# Mutational analysis of an antibody Fv against a DUF1508 protein

The target is a DUF1508 domain-containing protein from Desulfovibrionaceae.

Target sequence: MDSLTLVDTDIKNDPEHYHFEICLDKNGEYRWILKSDNGNIIADSGKGYTTKQSCKNGIAILQTINRATLITDTGKAN

Starting Fv, with heavy (HC) and light (LC) chains each numbered sequentially: VH: EVKLEESGGGLVQAGGSMKLSCVASGFTLSDYDMNWVRQSPEKGLEWVAEIESKSFGGATHYAESVKGRFSISRDDSRSTVYLQMNNLRAEDTGIYYCTRADFNLPTVMHYWGQGTSVTVSS VL: DIVLTQSPASLAVSPGQRATISCRPSESVDINGVSFLNWFQQKPGQPPKLLIYANTILASGVPARFTGSGSGTDFSLNIHPMEEDDIAMYFCQQVKDDHFTFGGGTKLEIK

Structure prediction before any mutation:
Amino acid sequence: MDSLTLVDTDIKNDPEHYHFEICLDKNGEYRWILKSDNGNIIADSGKGYTTKQSCKNGIAILQTINRATLITDTGKAN
Amino acid sequence: EVKLEESGGGLVQAGGSMKLSCVASGFTLSDYDMNWVRQSPEKGLEWVAEIESKSFGGATHYAESVKGRFSISRDDSRSTVYLQMNNLRAEDTGIYYCTRADFNLPTVMHYWGQGTSVTVSS
Amino acid sequence: DIVLTQSPASLAVSPGQRATISCRPSESVDINGVSFLNWFQQKPGQPPKLLIYANTILASGVPARFTGSGSGTDFSLNIHPMEEDDIAMYFCQQVKDDHFTFGGGTKLEIK
């Protein structure tokens, strides 16, 4: 299985045009945000982590996903 | 090229104090979390302390065996991390390494210095 | 803290053969199917060098004869074929929580 590259239709099809940021929320918990280099938020952790290591591990898990990762339609409203 | 160089080790009496330095080059220290790891024949490799990047207020974390006795700090303007060791015990004897994670692999201690030797005599 | 038990403490392997080193954490080091388990090589007089992270992913420049396998509380490092350059100490490390721990090490020699 090949590495997944995030691609769109213009000059930003280089896999290096996205990055994770780790920040502290106002409760002192760690959060990650996935951003494009244009500053657009792509995804975030949704919750705070009590330790920086847990936040880093959350990012590391996302670094393992690829096109084989299952998509399930639950129809469930959030 | 990332380089880490530890210094300040030597011989010290039990109950004494010692301060280690880790001089960093080849990267902007303020952007990184930094760690101390020690190694002895009896206990092998043992994580000692972490200081988070300045962006996170430089929060510090300690192994239970050193909490209250050791203090990690950073001076980003000198590209240096410190480990202040107080009330030293024989079990603190070992080689002390400073380490940095890879930027893209934040859970991995990729870069290590050569280490500085600490001997605590009774 | 999570205790990592390595075995054997010492092992001698003929060139070209397979070396297998075991690491058994006291509790699972997996989160959502990802193993937060690394392997390090240390040659005499040198600091540890990263070989493998996340159990199975080779660090840059590490030859494919090194492989990690296992999950949860039972992990192995395999070296095949064994080469003279592989004489070293080997350590596993867990990074699941913020109190990182290492295995006791395995000394690997040529038989």

All structures and binding outcomes here are computed predictions, not measurements.

## 1. HC S53A/F56I and LC F36L

HC Ser53 grazes target Lys52, HC Phe56 rests against target Ile22, Cys23, Leu24, Tyr30 and Lys52, and LC Phe36 covers target Asn57, Ala60 and Ile61. Predicted affinity for this mutant is essentially unaltered, and the starting design remains the parent. HC Ile56 keeps all but Lys52, LC Leu36 keeps only Asn57, and HC Pro106 gains target Ile59. Smaller hydrophobic side chains appear tolerable here.

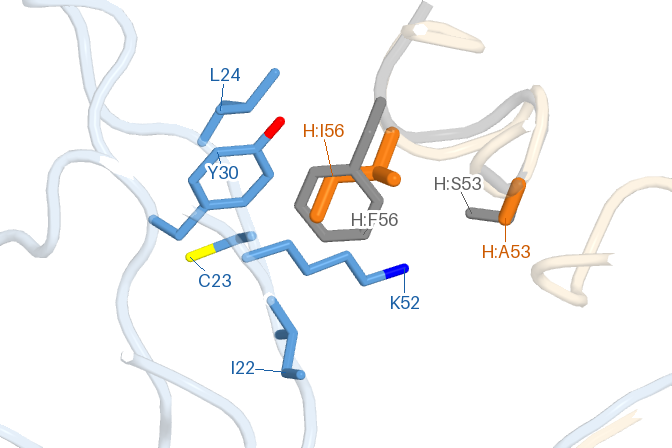
HC F56I/S53A near target Ile22, Leu24, Tyr30 and Lys52, with old side chains gray, new ones orange and target residues blue. Dashes in these pictures mark polar contacts in a single prediction; the description keeps to bonds found in a majority of the models.

## 2. HC E52Y/P106H and LC F36N

HC Glu52 hydrogen-bonds to target Tyr30 and touches Lys52, HC Pro106 meets target Lys56, and LC Phe36 covers target Asn57, Ala60 and Ile61. The mutant is predicted to underperform the parent. No reliable pose emerges, so contacts cannot explain the decline.

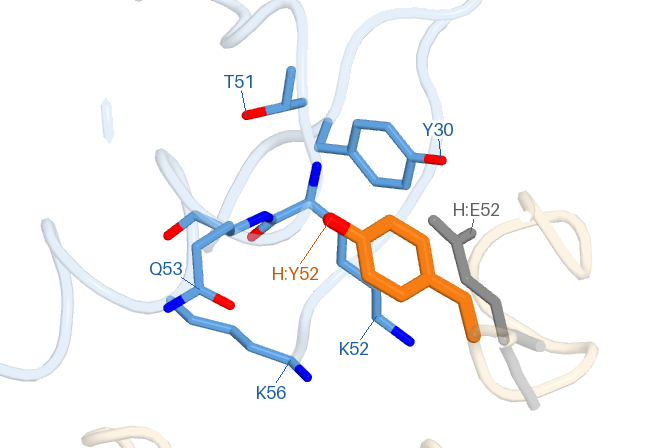
HC E52Y, overlaid on the parent's pose, near target Tyr30, Lys52 and Lys56.

## 3. HC F103Y/P106L and LC I31L

HC Phe103 has no stable contact, HC Pro106 touches target Lys56, and LC Ile31 touches target Ile61. Together, the mutations improve computed affinity, and this mutant becomes the parent.

The pose shifts, placing HC Leu106 on target Ala60 and LC Leu31 on target Tyr49, Ser54 and Asn57, while HC Tyr103 stays unengaged. HC Glu52 trades its bond to target Tyr30 for salt bridges with Lys52 and Lys56, and HC Asp33 releases Lys52. Better seating along the target helix may explain the gain, but no single mutation can be credited.

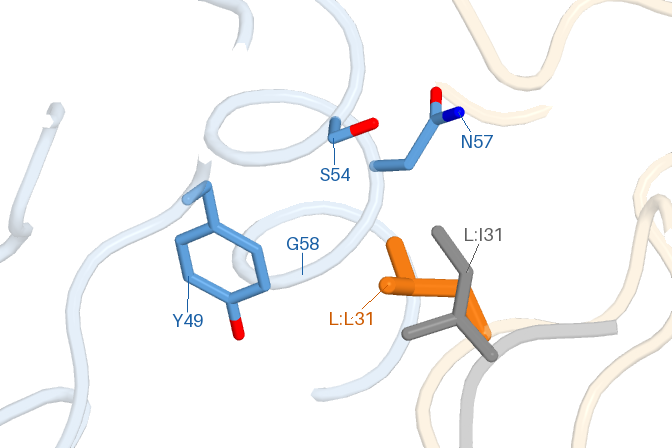
LC I31L beside target Tyr49, Ser54, Asn57 and Gly58.

## 4. HC L105Y

HC Leu105 lies against target Ala60. Predicted affinity for L105Y is compromised. The tyrosine contacts target Lys56 instead, suggesting that its ring fits poorly where leucine meets the small alanine.

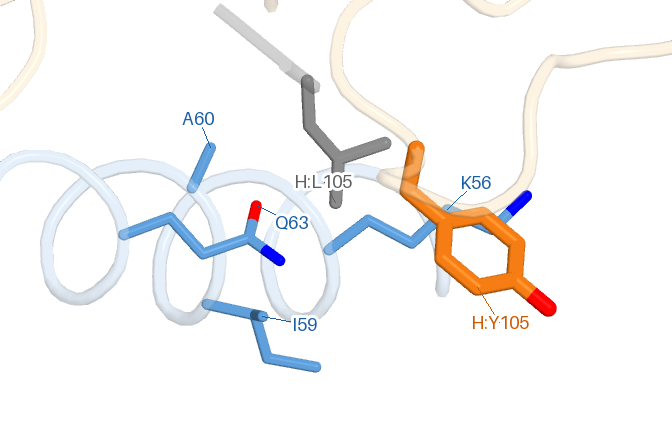
HC L105Y with target Lys56, Ile59, Ala60 and Gln63.

## 5. HC L105V and LC L31I/D98E

HC Leu105 touches target Ala60, and LC Leu31 touches target Tyr49, Ser54 and Asn57. LC Asp98 contacts target Thr51 and hydrogen-bonds to the Gln53 backbone. With these mutations, the binder is predicted to fall far below the parent. Its placement is uncertain. Each mutation preserves chemical character, so side-chain length or branching probably matters somewhere among them.

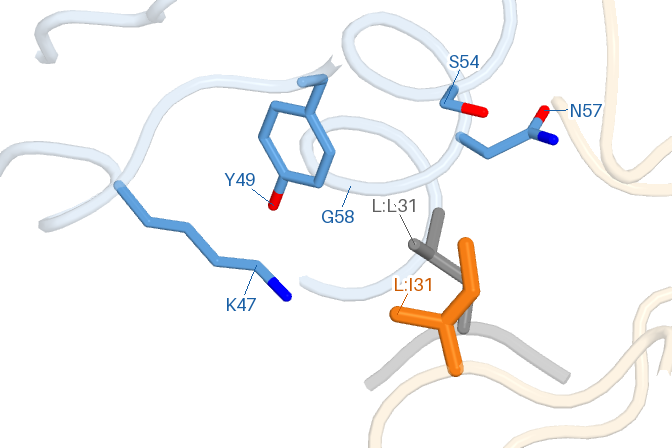
LC L31I, overlaid on the parent's pose, near target Tyr49, Ser54 and Asn57.

## 6. HC F56Y/L106I and LC N32W

HC Phe56 contacts target Ile22 and Lys56, and its backbone bonds to Lys52. HC Leu106 touches target Ala60, and LC Asn32 hydrogen-bonds to target Tyr49. The mutations give a severely compromised modelled affinity. No dependable pose is available, although crowding by the added hydroxyl or bulky indole is plausible.

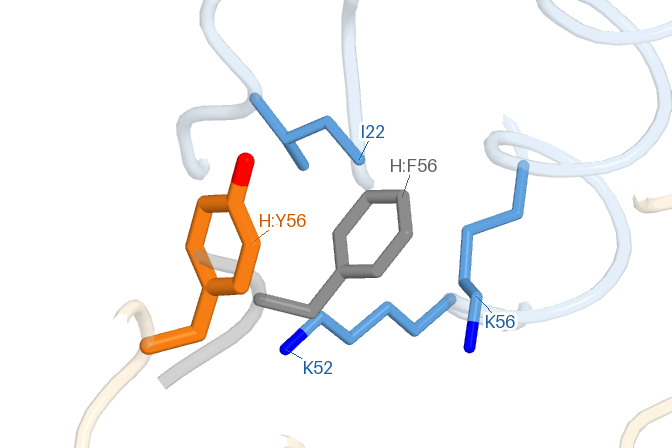
HC F56Y, overlaid on the parent's pose, near target Ile22, Lys52 and Lys56.

## 7. HC D33W

HC Asp33 forms a salt bridge with target Lys56. Predicted affinity for D33W is sharply reduced. The complex cannot be modelled confidently, but this lone mutation suggests that the site needs the negative charge, a small side chain, or both.

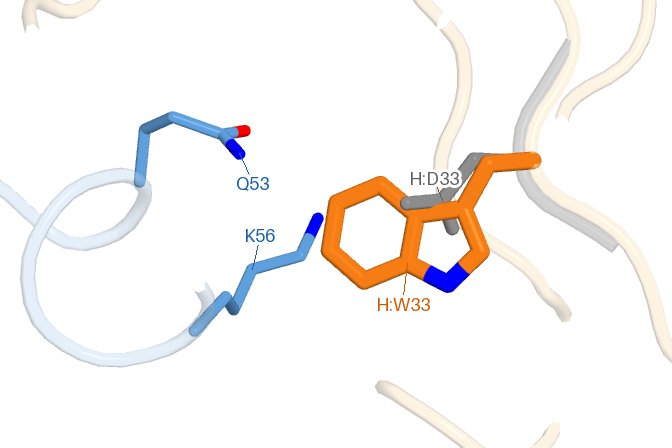
HC D33W, overlaid on the parent's pose, near target Gln53 and Lys56.

## 8. HC T107A and LC V95T/K96F

HC Thr107 has no persistent contact. The LC Val95 backbone bonds to target Asn57, and that of LC Lys96 to target Ser54 and Asn57. This binder is expected to underperform the parent. The backbone bonds survive and HC Ala107 grazes target Gln53 and Asn57, but LC Leu31 loses target Ser54 and LC Asn32 loses its bond to target Tyr49. Disturbance of this neighbouring loop may contribute.

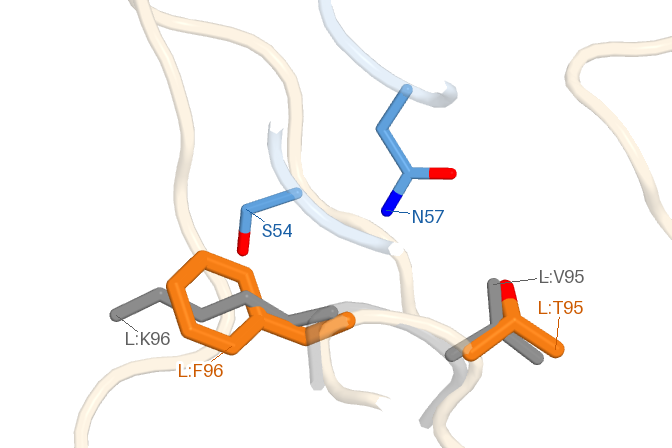
LC V95T/K96F beside target Ser54 and Asn57.

## 9. LC F36N/D97N/D98K

LC Phe36 covers target Asn57 and Ile61, LC Asp97 hydrogen-bonds to target Ser54, and LC Asp98 engages target Thr51 and the Gln53 backbone. Introduced together, the mutations greatly lower computed affinity. The pose is unresolved. Losing aromatic packing and removing acids near the start of the target helix, where negative charge is generally favorable, could both be costly.

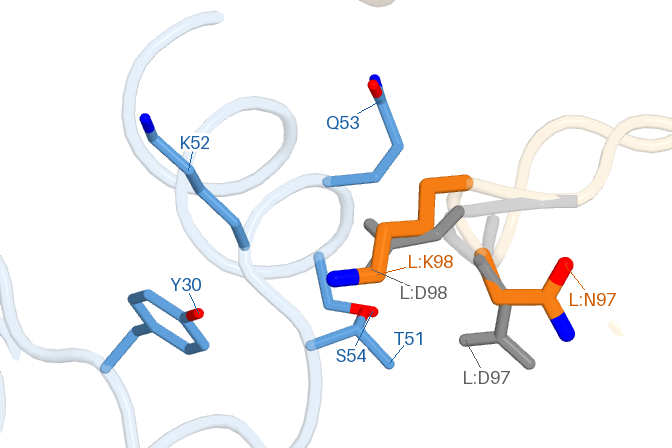
LC D97N/D98K, overlaid on the parent's pose, near target Thr51, Gln53 and Ser54.

## 10. HC E52Q and LC K96H/D98Q

HC Glu52 pairs with target Lys52 and Lys56, the LC Lys96 backbone bonds to target Ser54 and Asn57, and LC Asp98 engages target Thr51 and Gln53. Predicted affinity for this set is severely compromised. No trustworthy pose results, but neutralizing both acids plausibly weakens attraction to this lysine-bearing surface.

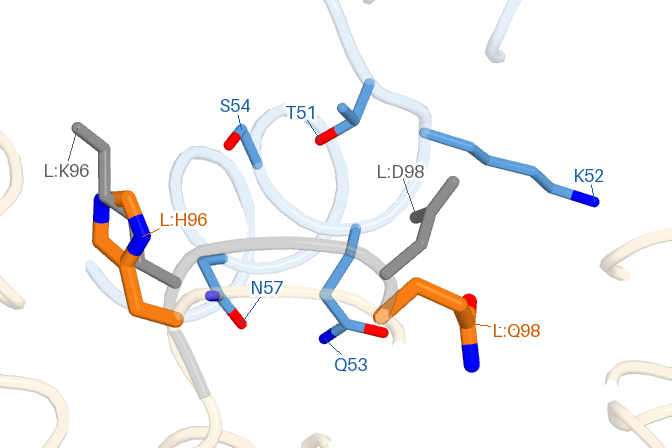
LC K96H/D98Q with target Thr51, Gln53, Ser54 and Asn57.

## 11. HC L106Y and LC N32H/V95T

HC Leu106 touches target Ala60, LC Asn32 bonds to target Tyr49, and the LC Val95 backbone bonds to target Asn57. With these mutations, the binder is predicted to outperform the parent and replaces it.

HC Tyr106 spans target Ala60 and Ile61. LC His32 retains the hydrogen bond while packing against target Tyr49 and Ile61, and LC Thr95 keeps the backbone bond. HC Tyr103 now engages target Gln63 and the Ala60 backbone, and HC Thr107 meets target Gln53. Broader coverage of the helix probably helps, though individual contributions remain unknown.

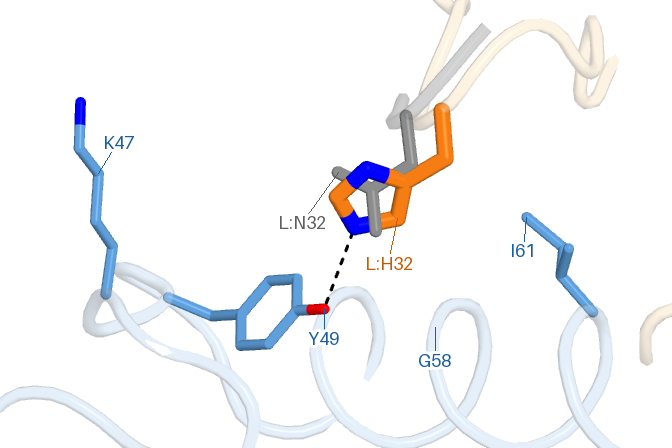
LC N32H near target Lys47, Tyr49, Gly58 and Ile61.

## 12. LC H32Q/K96Y/F100S

LC His32 contacts target Tyr49 and Ile61, the LC Lys96 backbone bonds to target Ser54 and Asn57, and LC Phe100 rests on target Gln53. The mutations give a compromised modelled affinity. LC Gln32 keeps only the Tyr49 bond, LC Tyr96 keeps only the Asn57 bond, and LC Ser100 disengages. HC Tyr103 also loses its hydrogen bonds. These losses apparently outweigh a new salt bridge between HC Glu50 and target Lys56.

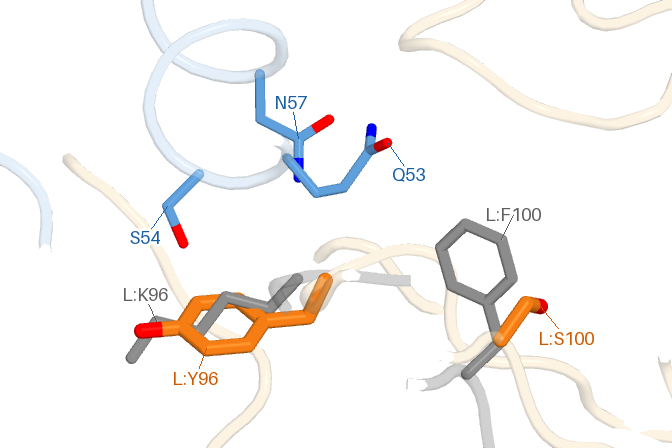
LC K96Y/F100S beside target Gln53, Ser54 and Asn57.

## 13. HC Y103K/Y106F and LC F100Y

HC Tyr103 packs and hydrogen-bonds with target Ala60 and Gln63, HC Tyr106 covers target Ala60 and Ile61, and LC Phe100 touches target Gln53. Predicted affinity for this mutant is much lower. HC Phe106 adds target Thr64 and LC Tyr100 gains a bond to Gln53, but HC Lys103 only brushes Gln63 and HC Thr107 loses Gln53. Removal of HC Tyr103 is a plausible cause, though it is not tested alone.

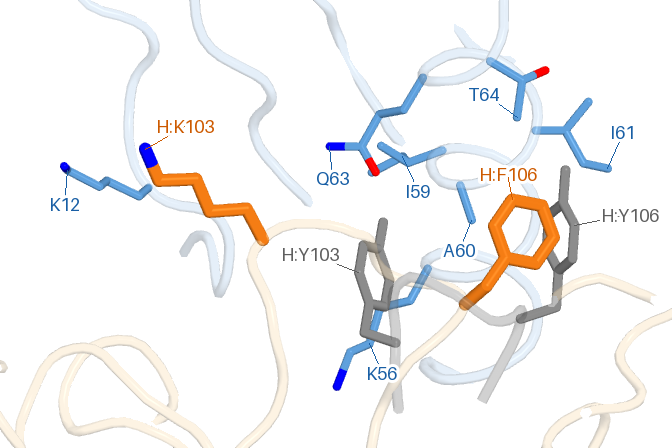
HC Y103K/Y106F with target Ala60, Ile61, Gln63 and Thr64.

## 14. HC F56Y/T107D and LC D98Y

HC Phe56 contacts target Ile22, Lys52 and Lys56, HC Thr107 hydrogen-bonds to target Gln53, and LC Asp98 engages target Thr51 and Gln53. The binder is expected to trail the parent by a wide margin. It has no well-defined pose. Both mutants carrying HC F56Y fare badly, but the accompanying mutations could be responsible.

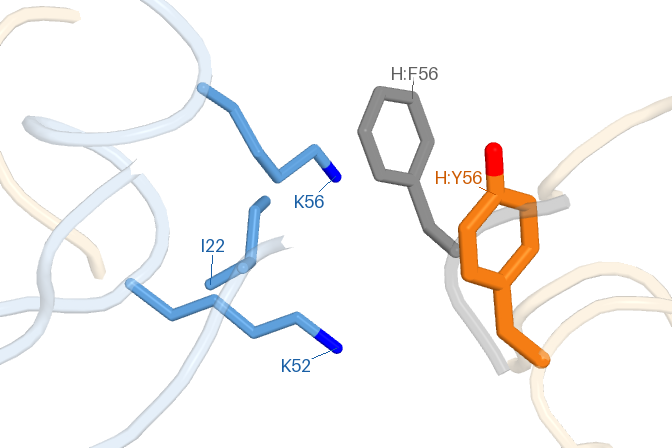
HC F56Y, superimposed on the parent's pose, beside target Ile22, Lys52 and Lys56.

## 15. HC Y106D and LC L31P/D98N

HC Tyr106 covers target Ala60 and Ile61, LC Leu31 meets target Tyr49, Ser54 and Asn57, and LC Asp98 engages target Thr51 and Gln53. Together, the mutations severely compromise computed affinity. Without a reliable pose, explanations are tentative: aspartate suits a nonpolar patch poorly, and proline may distort its loop.

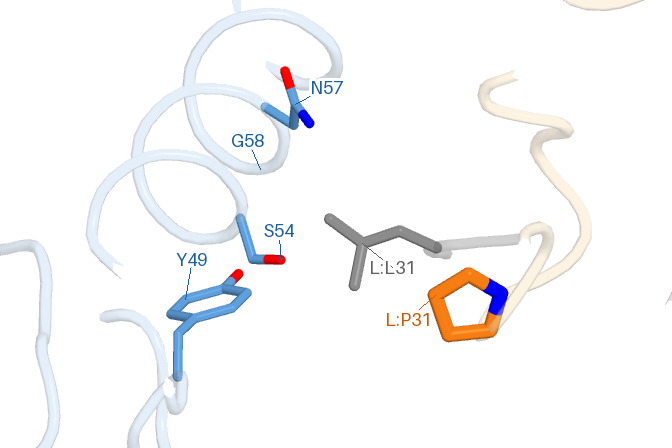
LC L31P, overlaid on the parent's pose, near target Tyr49, Ser54 and Asn57.

## 16. LC K96A

LC Lys96 bonds to target Ser54 and Asn57 through its backbone. Predicted affinity for K96A is improved, and the mutation is carried forward. LC Ala96 only skims the target. HC Tyr103 gains target Lys56, while LC Leu31 loses target Ser54 and LC Asp97 loses target Thr51. These contacts do not readily explain the gain, which may reflect less bulk or less positive charge near the target's lysines.

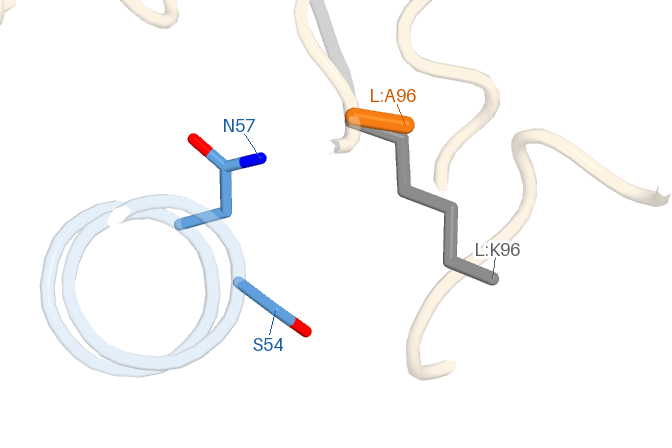
LC K96A beside target Ser54 and Asn57.

## 17. HC E52G and LC F36P/D98N

HC Glu52 pairs with target Lys52 and Lys56, LC Phe36 covers target Asn57 and Ile61, and LC Asp98 touches target Thr51 and bonds to the Lys52 and Gln53 backbone. The mutant is predicted to underperform the parent greatly. In a shifted pose, HC Gly52 disengages, LC Pro36 merely grazes Asn57, LC Asn98 loses the Lys52 bond, and HC Phe56 leaves target Ile22. Lost salt bridges and packing probably both contribute.

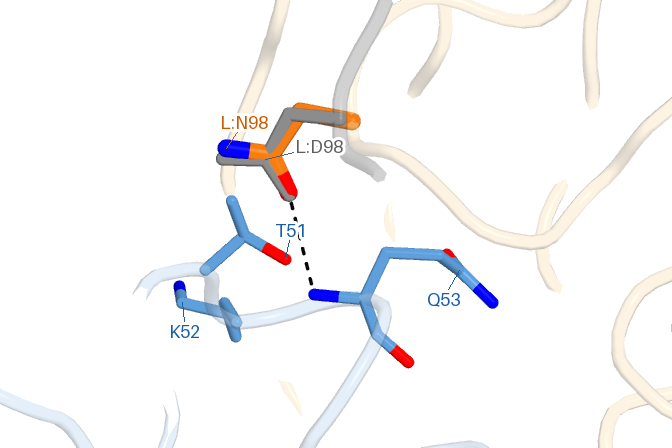
LC D98N with target Thr51, Lys52 and Gln53.

## 18. LC F36E

LC Phe36 lies against target Asn57 and Ile61. On its own, F36E gives a severely compromised predicted affinity. No credible pose emerges. Since leucine appears tolerated in mutant 1, the likely problem is placing a charge at a site that favors nonpolar packing.

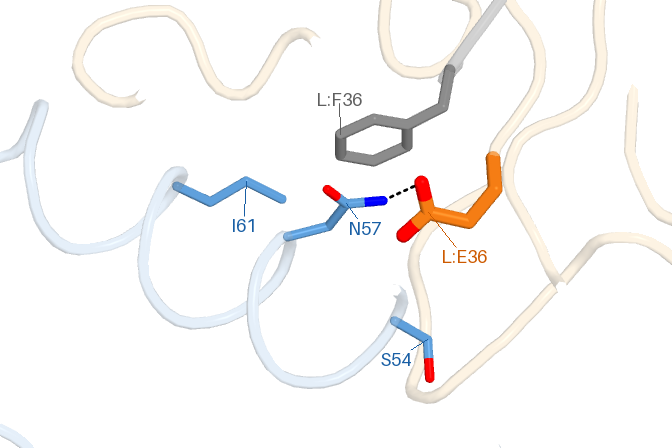
LC F36E near target Ser54, Asn57 and Ile61.

## Final design and target preferences

The best design is mutant 16, carrying HC F103Y/P106Y and LC I31L/N32H/V95T/K96A. Its predicted binding is far better than that of the starting Fv, with moderate confidence in the modelled interface.

Final sequence: VH: EVKLEESGGGLVQAGGSMKLSCVASGFTLSDYDMNWVRQSPEKGLEWVAEIESKSFGGATHYAESVKGRFSISRDDSRSTVYLQMNNLRAEDTGIYYCTRADYNLYTVMHYWGQGTSVTVSS VL: DIVLTQSPASLAVSPGQRATISCRPSESVDLHGVSFLNWFQQKPGQPPKLLIYANTILASGVPARFTGSGSGTDFSLNIHPMEEDDIAMYFCQQTADDHFTFGGGTKLEIK

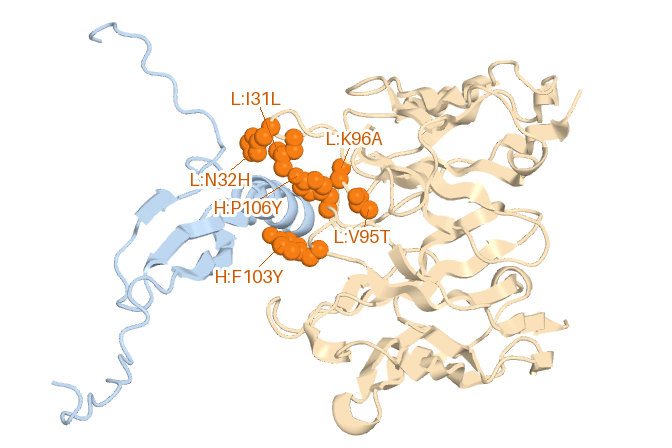
The final complex, with the target pale blue, the binder pale orange and side chains that differ from the start as orange spheres.

The predictions favor acids around the start of the target helix: HC Asp33 and Glu52 for its lysines, and LC Asp98 for its backbone. Every mutant replacing LC Asp98 fares much worse, even with glutamate, although none changes it alone.

Farther along, they favor hydrophobic or aromatic packing around target Asn57, Ala60 and Ile61, supplied by LC Phe36 and HC Tyr106, with HC Tyr103 adding hydrogen bonds to target Ala60 and Gln63. The preferred design also sets LC Leu31 and His32 against target Tyr49, HC Phe56 against target Ile22, and HC Thr107 and LC Phe100 against target Gln53. At LC position 96, a small alanine is favored over lysine.

The clearest changes to avoid, each modelled alone, are tryptophan at HC position 33, tyrosine at HC position 105 and glutamate at LC position 36.